# Reshaping a nanobody against a PepSY domain-containing protein

The target is a small PepSY domain-containing protein. The site considered here combines a helical stretch, a neighboring group of strands and the loops beside them.

Target sequence: MKKIMMMACALALIGAPVMAQNRNCAPRDAVVERLQSKYAEAVHARGLAANGTMLEVWGSNESGSWTVTITTPQGLTCLVASGQSFEDVEPEPIVNEGDPT

The binder is a nanobody (VHH) of 120 residues, numbered sequentially along the chain rather than by an antibody scheme.

Starting sequence: QVKLQQSGGGLVQPGGSLRLSCAASESIISYYDVGWYRQAPGNQRELVATIMPLGRTNYADSVKGRFTISRDNAKNTVYLQMNNLEPGDTAVYYCNLEPLFKSEGEDNYWGQGTQVTVSS

Predicted structure:
Amino acid sequence: MKKIMMMACALALIGAPVMAQNRNCAPRDAVVERLQSKYAEAVHARGLAANGTMLEVWGSNESGSWTVTITTPQGLTCLVASGQSFEDVEPEPIVNEGDPT
Amino acid sequence: QVKLQQSGGGLVQPGGSLRLSCAASESIISYYDVGWYRQAPGNQRELVATIMPLGRTNYADSVKGRFTISRDNAKNTVYLQMNNLEPGDTAVYYCNLEPLFKSEGEDNYWGQGTQVTVSS
Repeated sequence: MKKIMMMACALALIGAPVMAQNRNCAPRDAVVERLQSKYAEAVHARGLAANGTMLEVWGSNESGSWTVTITTPQGLTCLVASGQSFEDVEPEPIVNEGDPT
Repeated sequence: QVKLQQSGGGLVQPGGSLRLSCAASESIISYYDVGWYRQAPGNQRELVATIMPLGRTNYADSVKGRFTISRDNAKNTVYLQMNNLEPGDTAVYYCNLEPLFKSEGEDNYWGQGTQVTVSS
């Protein structure tokens, strides 16, 4: 479904003369500094994909802003989504109908 | 070096509309934090609206519902649509591009300013 976005990100990582496509990506330290210093966002969730990329969800409960990043095994981090109304969600207990209690 | 060229200001009656434009000399607007600021005589420069690379927008309370920031990546241009203008909107408007990530000496870019005057 998002193959075009993923394809563009992958193409931009190879060092072609990509003026606009690579600017959503930077070394992880630069991305972290931007998210923390400008947006006051911190990591709220993290997952590792099968291809070795790491997905992170950054958010601020104070401002409500959020950003989703992916980081390649080589340490390049790209912004893939951003928005407002960030909310931490507590896991709900699983309730099974017919539980014999 | 990125240059910003502003246009679209002028004199308008209360209730009127104007559209400000800010064209960058390079194809990079979609990857910067873009802001519109304004400064009236004797006042500090204030933030009006922002749009970040992935499209998240934010507006000053005084302009919410009346102003819309947008961009056209193909034209490398940012817009501020101003509707239902009031005399209090009279100011010089500046566009600003801030690099999304700090890298080797890159600074903010500012447009030259565009006067907007709302008066009967």

All structures here are computed, so read every change in binding as a prediction, not a measurement. Each candidate is built from the best design so far, called the parent, and compared with it. The first parent is the starting design, which has no reliable placement on the target.

## The three CDR loops

Candidate 1 combines Y32->I in CDR1, L54->G in CDR2 and F101->K in CDR3, and predicted binding is weaker. Each replacement gives up an aromatic or aliphatic side chain for something smaller or charged. Neither design docks convincingly, so contacts cannot explain the difference. The parent stays.

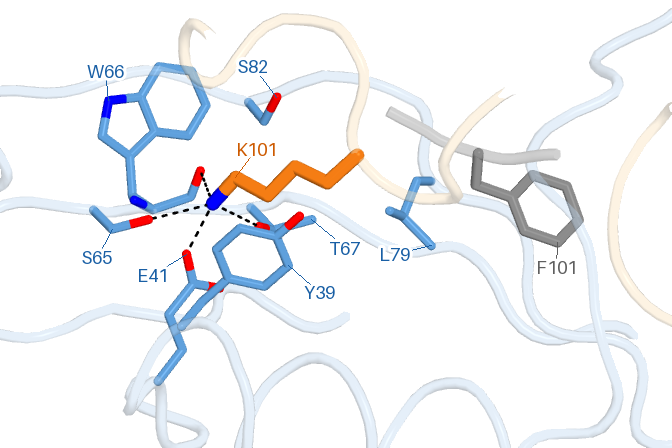
F101->K near target Y39, E41, W66 and L79, with the old binder laid onto the new pose, the old side chain gray, the new one orange and target residues blue. The close-ups each come from a single predicted structure, whose polar contacts are dashed; a bond that most other predictions lack is treated as absent in the text.

Candidate 2 pairs Y32->R with F101->G, and the predicted effect is negative. Aromatic rings give way to a flexible charge in CDR1 and bare backbone in CDR3. Again there is no dependable pose to interpret, and the pair is dropped.

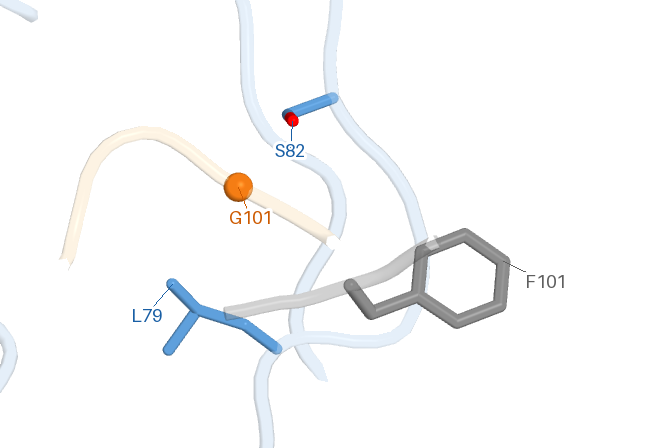
F101->G near target L79 and S82, with the old binder laid onto the new pose.

Candidate 3 makes L54->F in CDR2 and E98->D, L100->I and F101->L in CDR3. Computed binding goes down. These replacements preserve charge or hydrophobic character while changing shape, but the binder's position remains uncertain and the cause is unclear. None is kept.

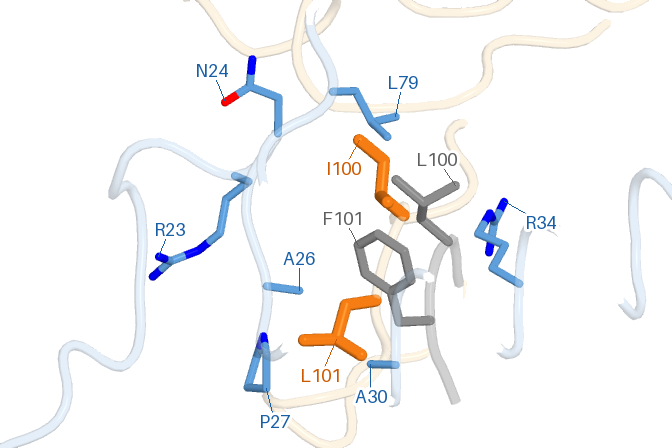
F101->L and L100->I near target N24, A26, A30, R34 and L79.

Candidate 4 introduces Y31->R in CDR1 and S103->D in CDR3, which together are predicted to stabilize the complex. A credible pose now appears, although binder R31 has no lasting target contact and D103 only grazes target A30. These contacts do not account for the gain, and any influence on loop shape is conjecture. This candidate becomes the parent.

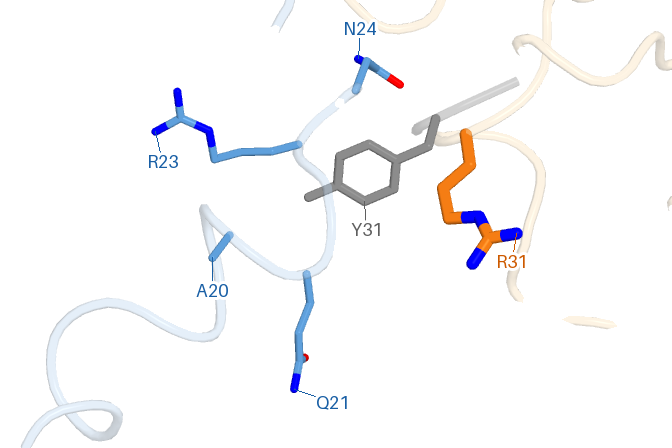
Y31->R near target A20, Q21, R23 and N24.

## The target's strands and helical face

Candidate 5 carries R56->M in CDR2 and K102->Y in CDR3, a pair predicted to be damaging. In the parent, binder R56 lies against target Y39, S65, S82, G83 and Q84, forms a salt bridge with E41, and hydrogen-bonds to T67 and the backbone of W66. Binder K102 pairs with target E33. The candidate has no trustworthy pose, plausibly because neutral side chains cannot replace those salt bridges. It is set aside.

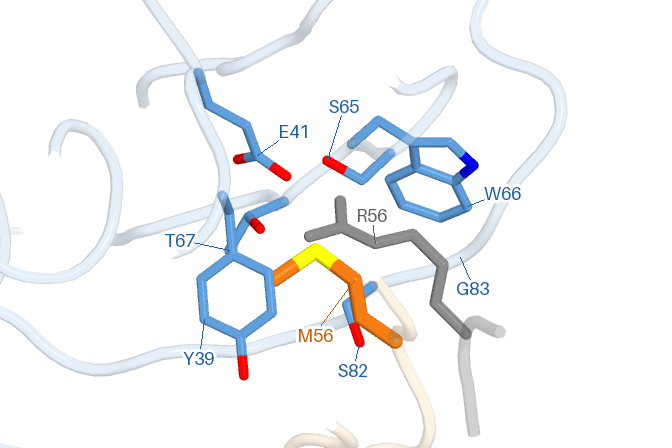
R56->M among target Y39, E41, S65, W66 and T67.

With T57->D and N58->K in CDR2 and F101->W in CDR3, candidate 6 is predicted to destabilize the complex. The parent's T57 hydrogen-bonds through its backbone to target Q84, which binder N58 brushes. Binder F101 rests on target N24, C25, A26, V31 and R34. The candidate's placement is uncertain, so no replacement can be singled out, and the parent remains.

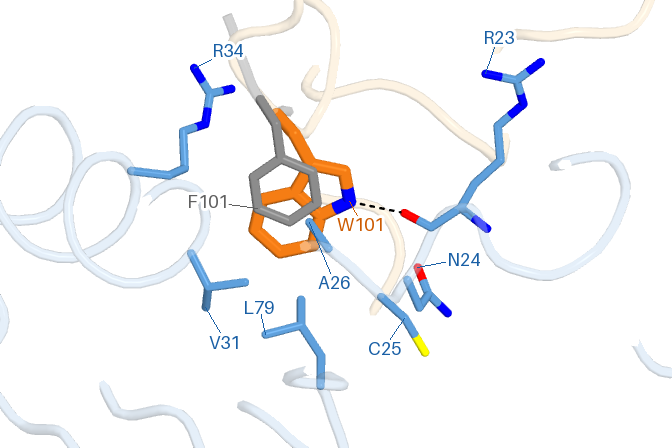
F101->W beside target N24, C25, A26, V31, R34 and L79.

Candidate 7 joins S30->R in CDR1 to F101->W, and computed binding falls. Binder S30 has no persistent contact to lose, while tryptophan enlarges a ring already seated on the target. Without a dependable new pose, it is unclear whether the added bulk or the added charge matters. The parent is unchanged.

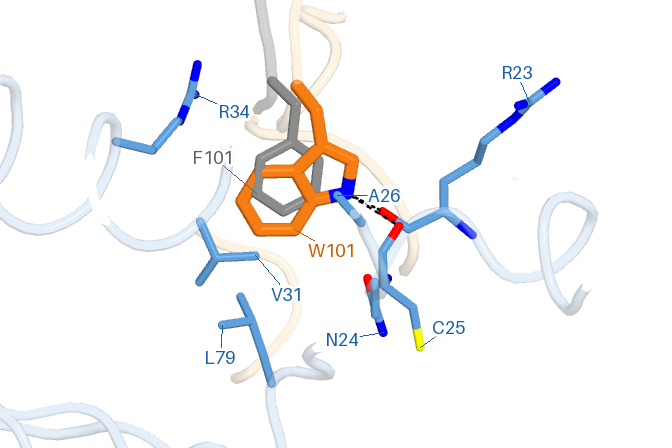
F101->W near target R23, C25, A26, V31 and R34.

Candidate 8 tests D33->E in CDR1 with R56->H in CDR2. The predicted effect is negative, and the pose becomes unreliable. In the parent, binder D33 forms a salt bridge with target R34 and a hydrogen bond with Y39. Glutamate keeps the charge but may overreach. Histidine, shorter than arginine and mostly neutral, is probably a poor partner for target E41. Both are discarded.

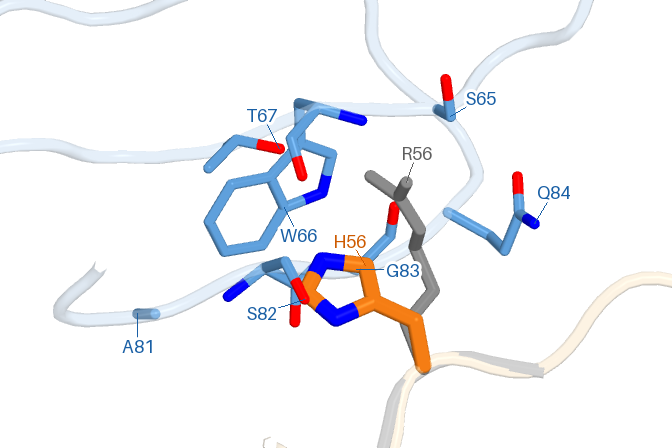
R56->H near target S65, W66, T67, S82 and Q84, with the candidate laid onto the parent's pose.

Candidate 9 brings together S30->R, M52->D, R56->K and F101->W, and predicted binding is stronger. In CDR2, binder D52 hydrogen-bonds to target S82, where methionine only packed. Binder K56 retains the salt bridge to target E41 and the bonds to T67 and the W66 backbone, and adds a hydrogen bond to S65. Binder W101 loses target N24 but reaches A30 and L79, whose nonpolar side chains suit its larger ring. Binder R30 makes no regular contact.

Candidate 7 contains the same replacements at 30 and 101, so the opposite outcome depends on M52->D, R56->K or both. All four carry forward in the new parent.

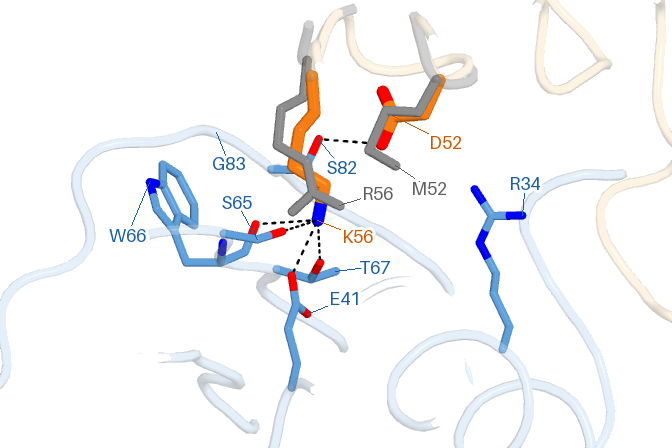
R56->K and M52->D near target R34, E41, S65, T67 and S82.

Candidate 10 applies K56->R and N58->K, and computed binding goes down. Binder R56 still pairs with target E41 and now packs against Q84, but the hydrogen bond to S65 disappears. Binder K58 only skims target Q84, whereas asparagine also brushed Y39. Lysine's compact tip may fit better at 56, though the accompanying replacement clouds that inference. The parent is retained.

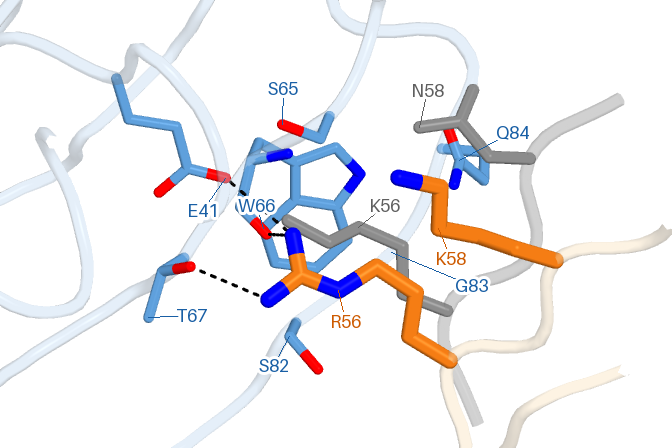
K56->R and N58->K near target E41, S65, T67 and Q84.

## Around the target's N24 loop and S82 strand

Candidate 11 changes neighboring CDR2 residues with P53->H and L54->M. Predicted binding is much weaker. The parent's P53 lightly touches target N24 and R34, while its L54 lies along target L79, V80, A81 and S82. The candidate has no convincing placement. Losing proline may loosen the loop, and flexible methionine may cover this largely nonpolar strand less snugly than leucine. Neither is kept.

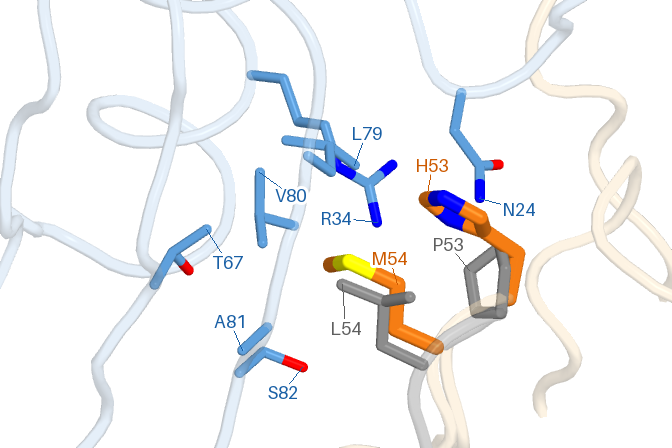
L54->M and P53->H near target N24, R34 and L79 through S82, with the candidate laid onto the parent's pose.

Candidate 12 spans all three loops with V34->A, T57->D and D103->T, and the set is predicted to be highly advantageous. Binder position 34 has no stable target contact before or after. Binder D57 keeps the backbone hydrogen bond to target Q84, and T103 grazes target A30, where aspartate had no lasting contact in this parent. Elsewhere, the backbone of binder R30 gains a hydrogen bond to target N24.

Such modest changes do not fully explain so large a gain, though they may reflect better seating of the loops. T57->D also appears in the weaker candidate 6, so it cannot be credited alone. This becomes the parent.

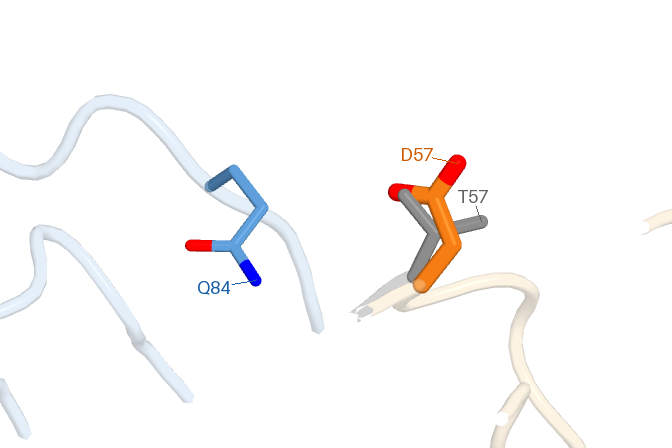
T57->D beside target Q84.

Candidate 13 contains R31->W, D33->N, G55->T and L100->T. Computed binding drops sharply, and no reliable pose remains. In the parent, binder R31 skims target Q21 through N24, and G55 brushes target S82. Binder D33 forms salt bridges with target R34 and K38, while L100 packs against target N24 and R34 and bonds to R34 through its backbone. Neutralizing D33 and shrinking L100 could both loosen the hold on the helix, but their effects cannot be separated from the others. The set is rejected.

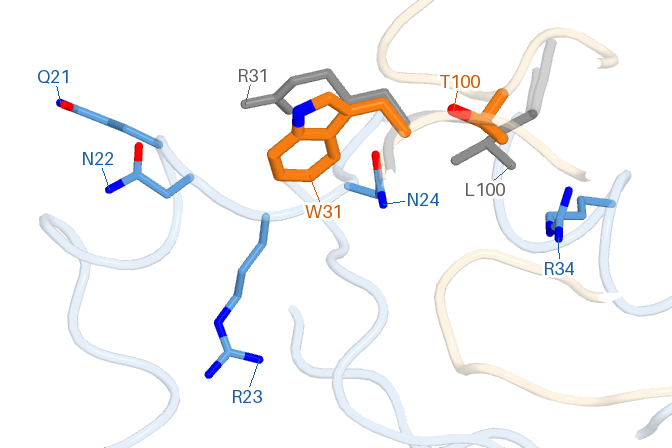
R31->W and L100->T near target Q21 through N24 and R34, with the candidate laid onto the parent's pose.

Candidate 14 makes R30->G, D52->G, D57->L and T103->V, which are predicted to destabilize the complex substantially. Binder R30's hydrogen bonds to target N24 and the N22 backbone give way to glancing contacts. Binder G52 cannot bond to target S82 as aspartate did, and V103 loses the light touch on target A30. Binder L57 preserves the backbone bond to target Q84.

The changes spread further. Binder D33 loses its salt bridge to target K38 and gains a hydrogen bond to Y39, while binder E98 now packs and pairs with target R34. Binder L54 and K56 lose packing on target S82 and Q84, respectively. The new contacts apparently fail to offset the losses, and the parent stays.

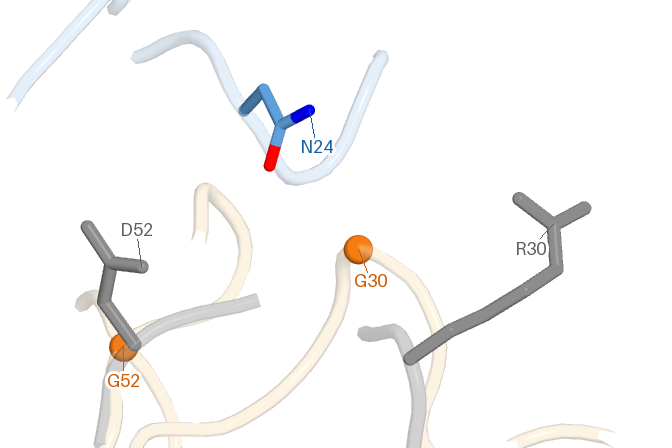
R30->G and D52->G with target N24, the old binder laid onto the new pose.

## Binder positions 56, 101 and 28

Candidate 15 restores starting residues through K56->R and W101->F, and the predicted effect is negative. As in candidate 10, binder R56 keeps the salt bridge to target E41 but lacks the bond to S65. Here it also approaches the like charge of target R34. Binder F101 picks up target A30 but loses N24 and C25. Repulsion and reduced packing could each contribute. The parent keeps its lysine and tryptophan.

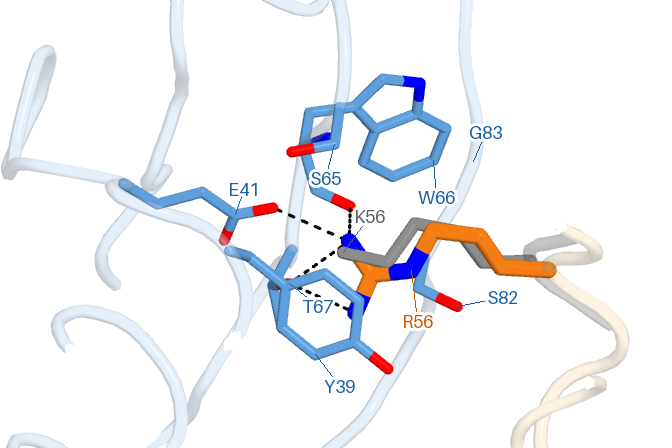
K56->R among target Y39, E41, S65, W66 and T67.

Candidate 16 makes K56->S alone, and it is predicted to be severely damaging. The parent's lysine packs against target Y39, S82, G83 and Q84, while its charged tip engages E41, S65, T67 and the W66 backbone. Serine has neither that reach nor that charge, which probably explains why the binder no longer docks reliably. Lysine stays.

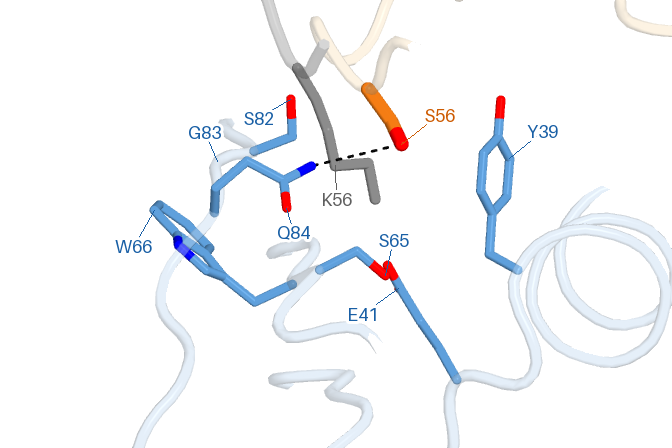
K56->S near target Y39, E41, S65, W66 and Q84.

Candidate 17 tries K56->T, and predicted binding is far weaker, again without a credible pose. Threonine offers a hydroxyl and a methyl group, but it is still short and cannot form a salt bridge with target E41. Both single replacements suggest that polarity alone is insufficient here. The parent is unchanged.

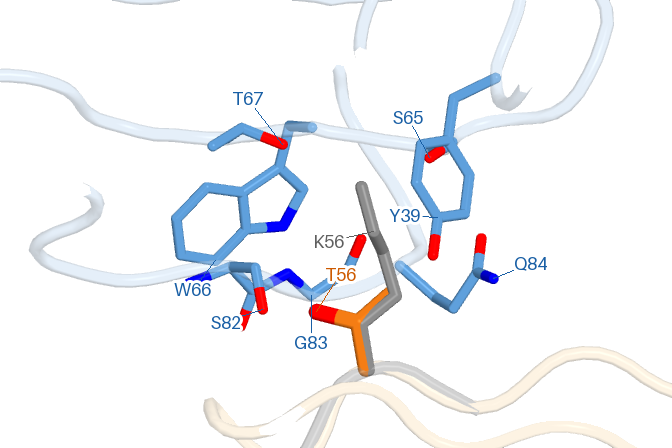
K56->T near target Y39, S65, W66, T67 and S82.

Candidate 18 makes I28->S in CDR1, and computed binding goes up. Neither side chain has a sustained target contact, so the interface offers no direct explanation. A small polar residue may suit the loop's shape or its exposure to water. The replacement is kept.

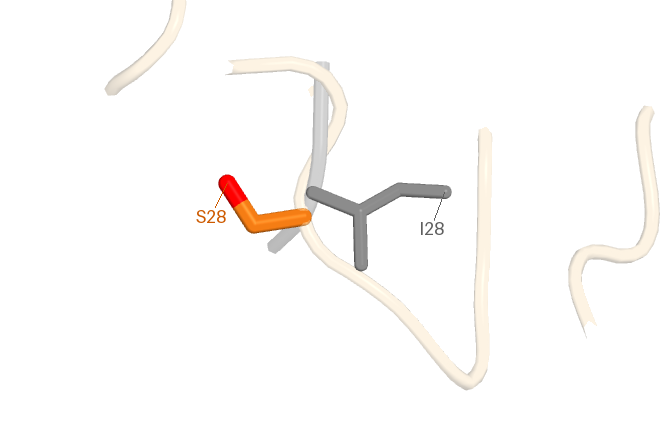
I28->S, with no target residue close enough to be drawn.

## What this target wants from a binder

Candidate 18 is the best design overall, with a confidently modeled interface and much stronger predicted binding than the start. It carries I28->S, S30->R, Y31->R, V34->A, M52->D, R56->K, T57->D, F101->W and S103->T.

Final sequence: QVKLQQSGGGLVQPGGSLRLSCAASESSIRRYDAGWYRQAPGNQRELVATIDPLGKDNYADSVKGRFTISRDNAKNTVYLQMNNLEPGDTAVYYCNLEPLWKTEGEDNYWGQGTQVTVSS

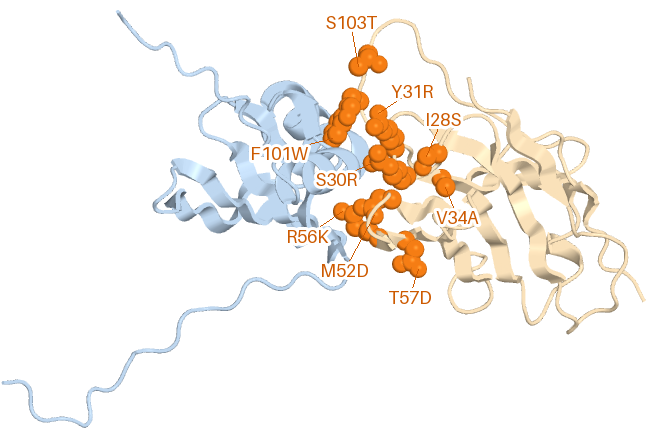
The whole final complex, with the target pale blue, the binder pale orange and side chains that differ from the start shown as orange spheres.

On the target's strands, the predictions favor a long, positive side chain at binder position 56, preferably lysine, reaching target E41 and the polar groups of S65, W66 and T67. Around it, binder L54 supplies nonpolar packing along target L79 through S82, and binder D52 hydrogen-bonds to S82. The binder's D57 backbone and N58 bond to target Q84.

On the helical face, they favor complementary charges: binder D33 against target R34 and K38, binder E98 against target K38, and binder K102 against target E33. A large aromatic, binder W101, covers target N24, C25, A26, A30, V31, R34 and L79. Binder L100 packs on target N24 and bonds to R34 through its backbone, while the backbone of binder R30 also holds N24. Away from the contacts, serine is preferred to isoleucine at binder position 28.

The clearest thing to avoid is a short, neutral residue at binder position 56. The predictions also disfavor combinations that remove salt bridges, disturb binder P53 and L54, or put glycine at binder positions 30 and 52, although those grouped replacements leave each position's share uncertain.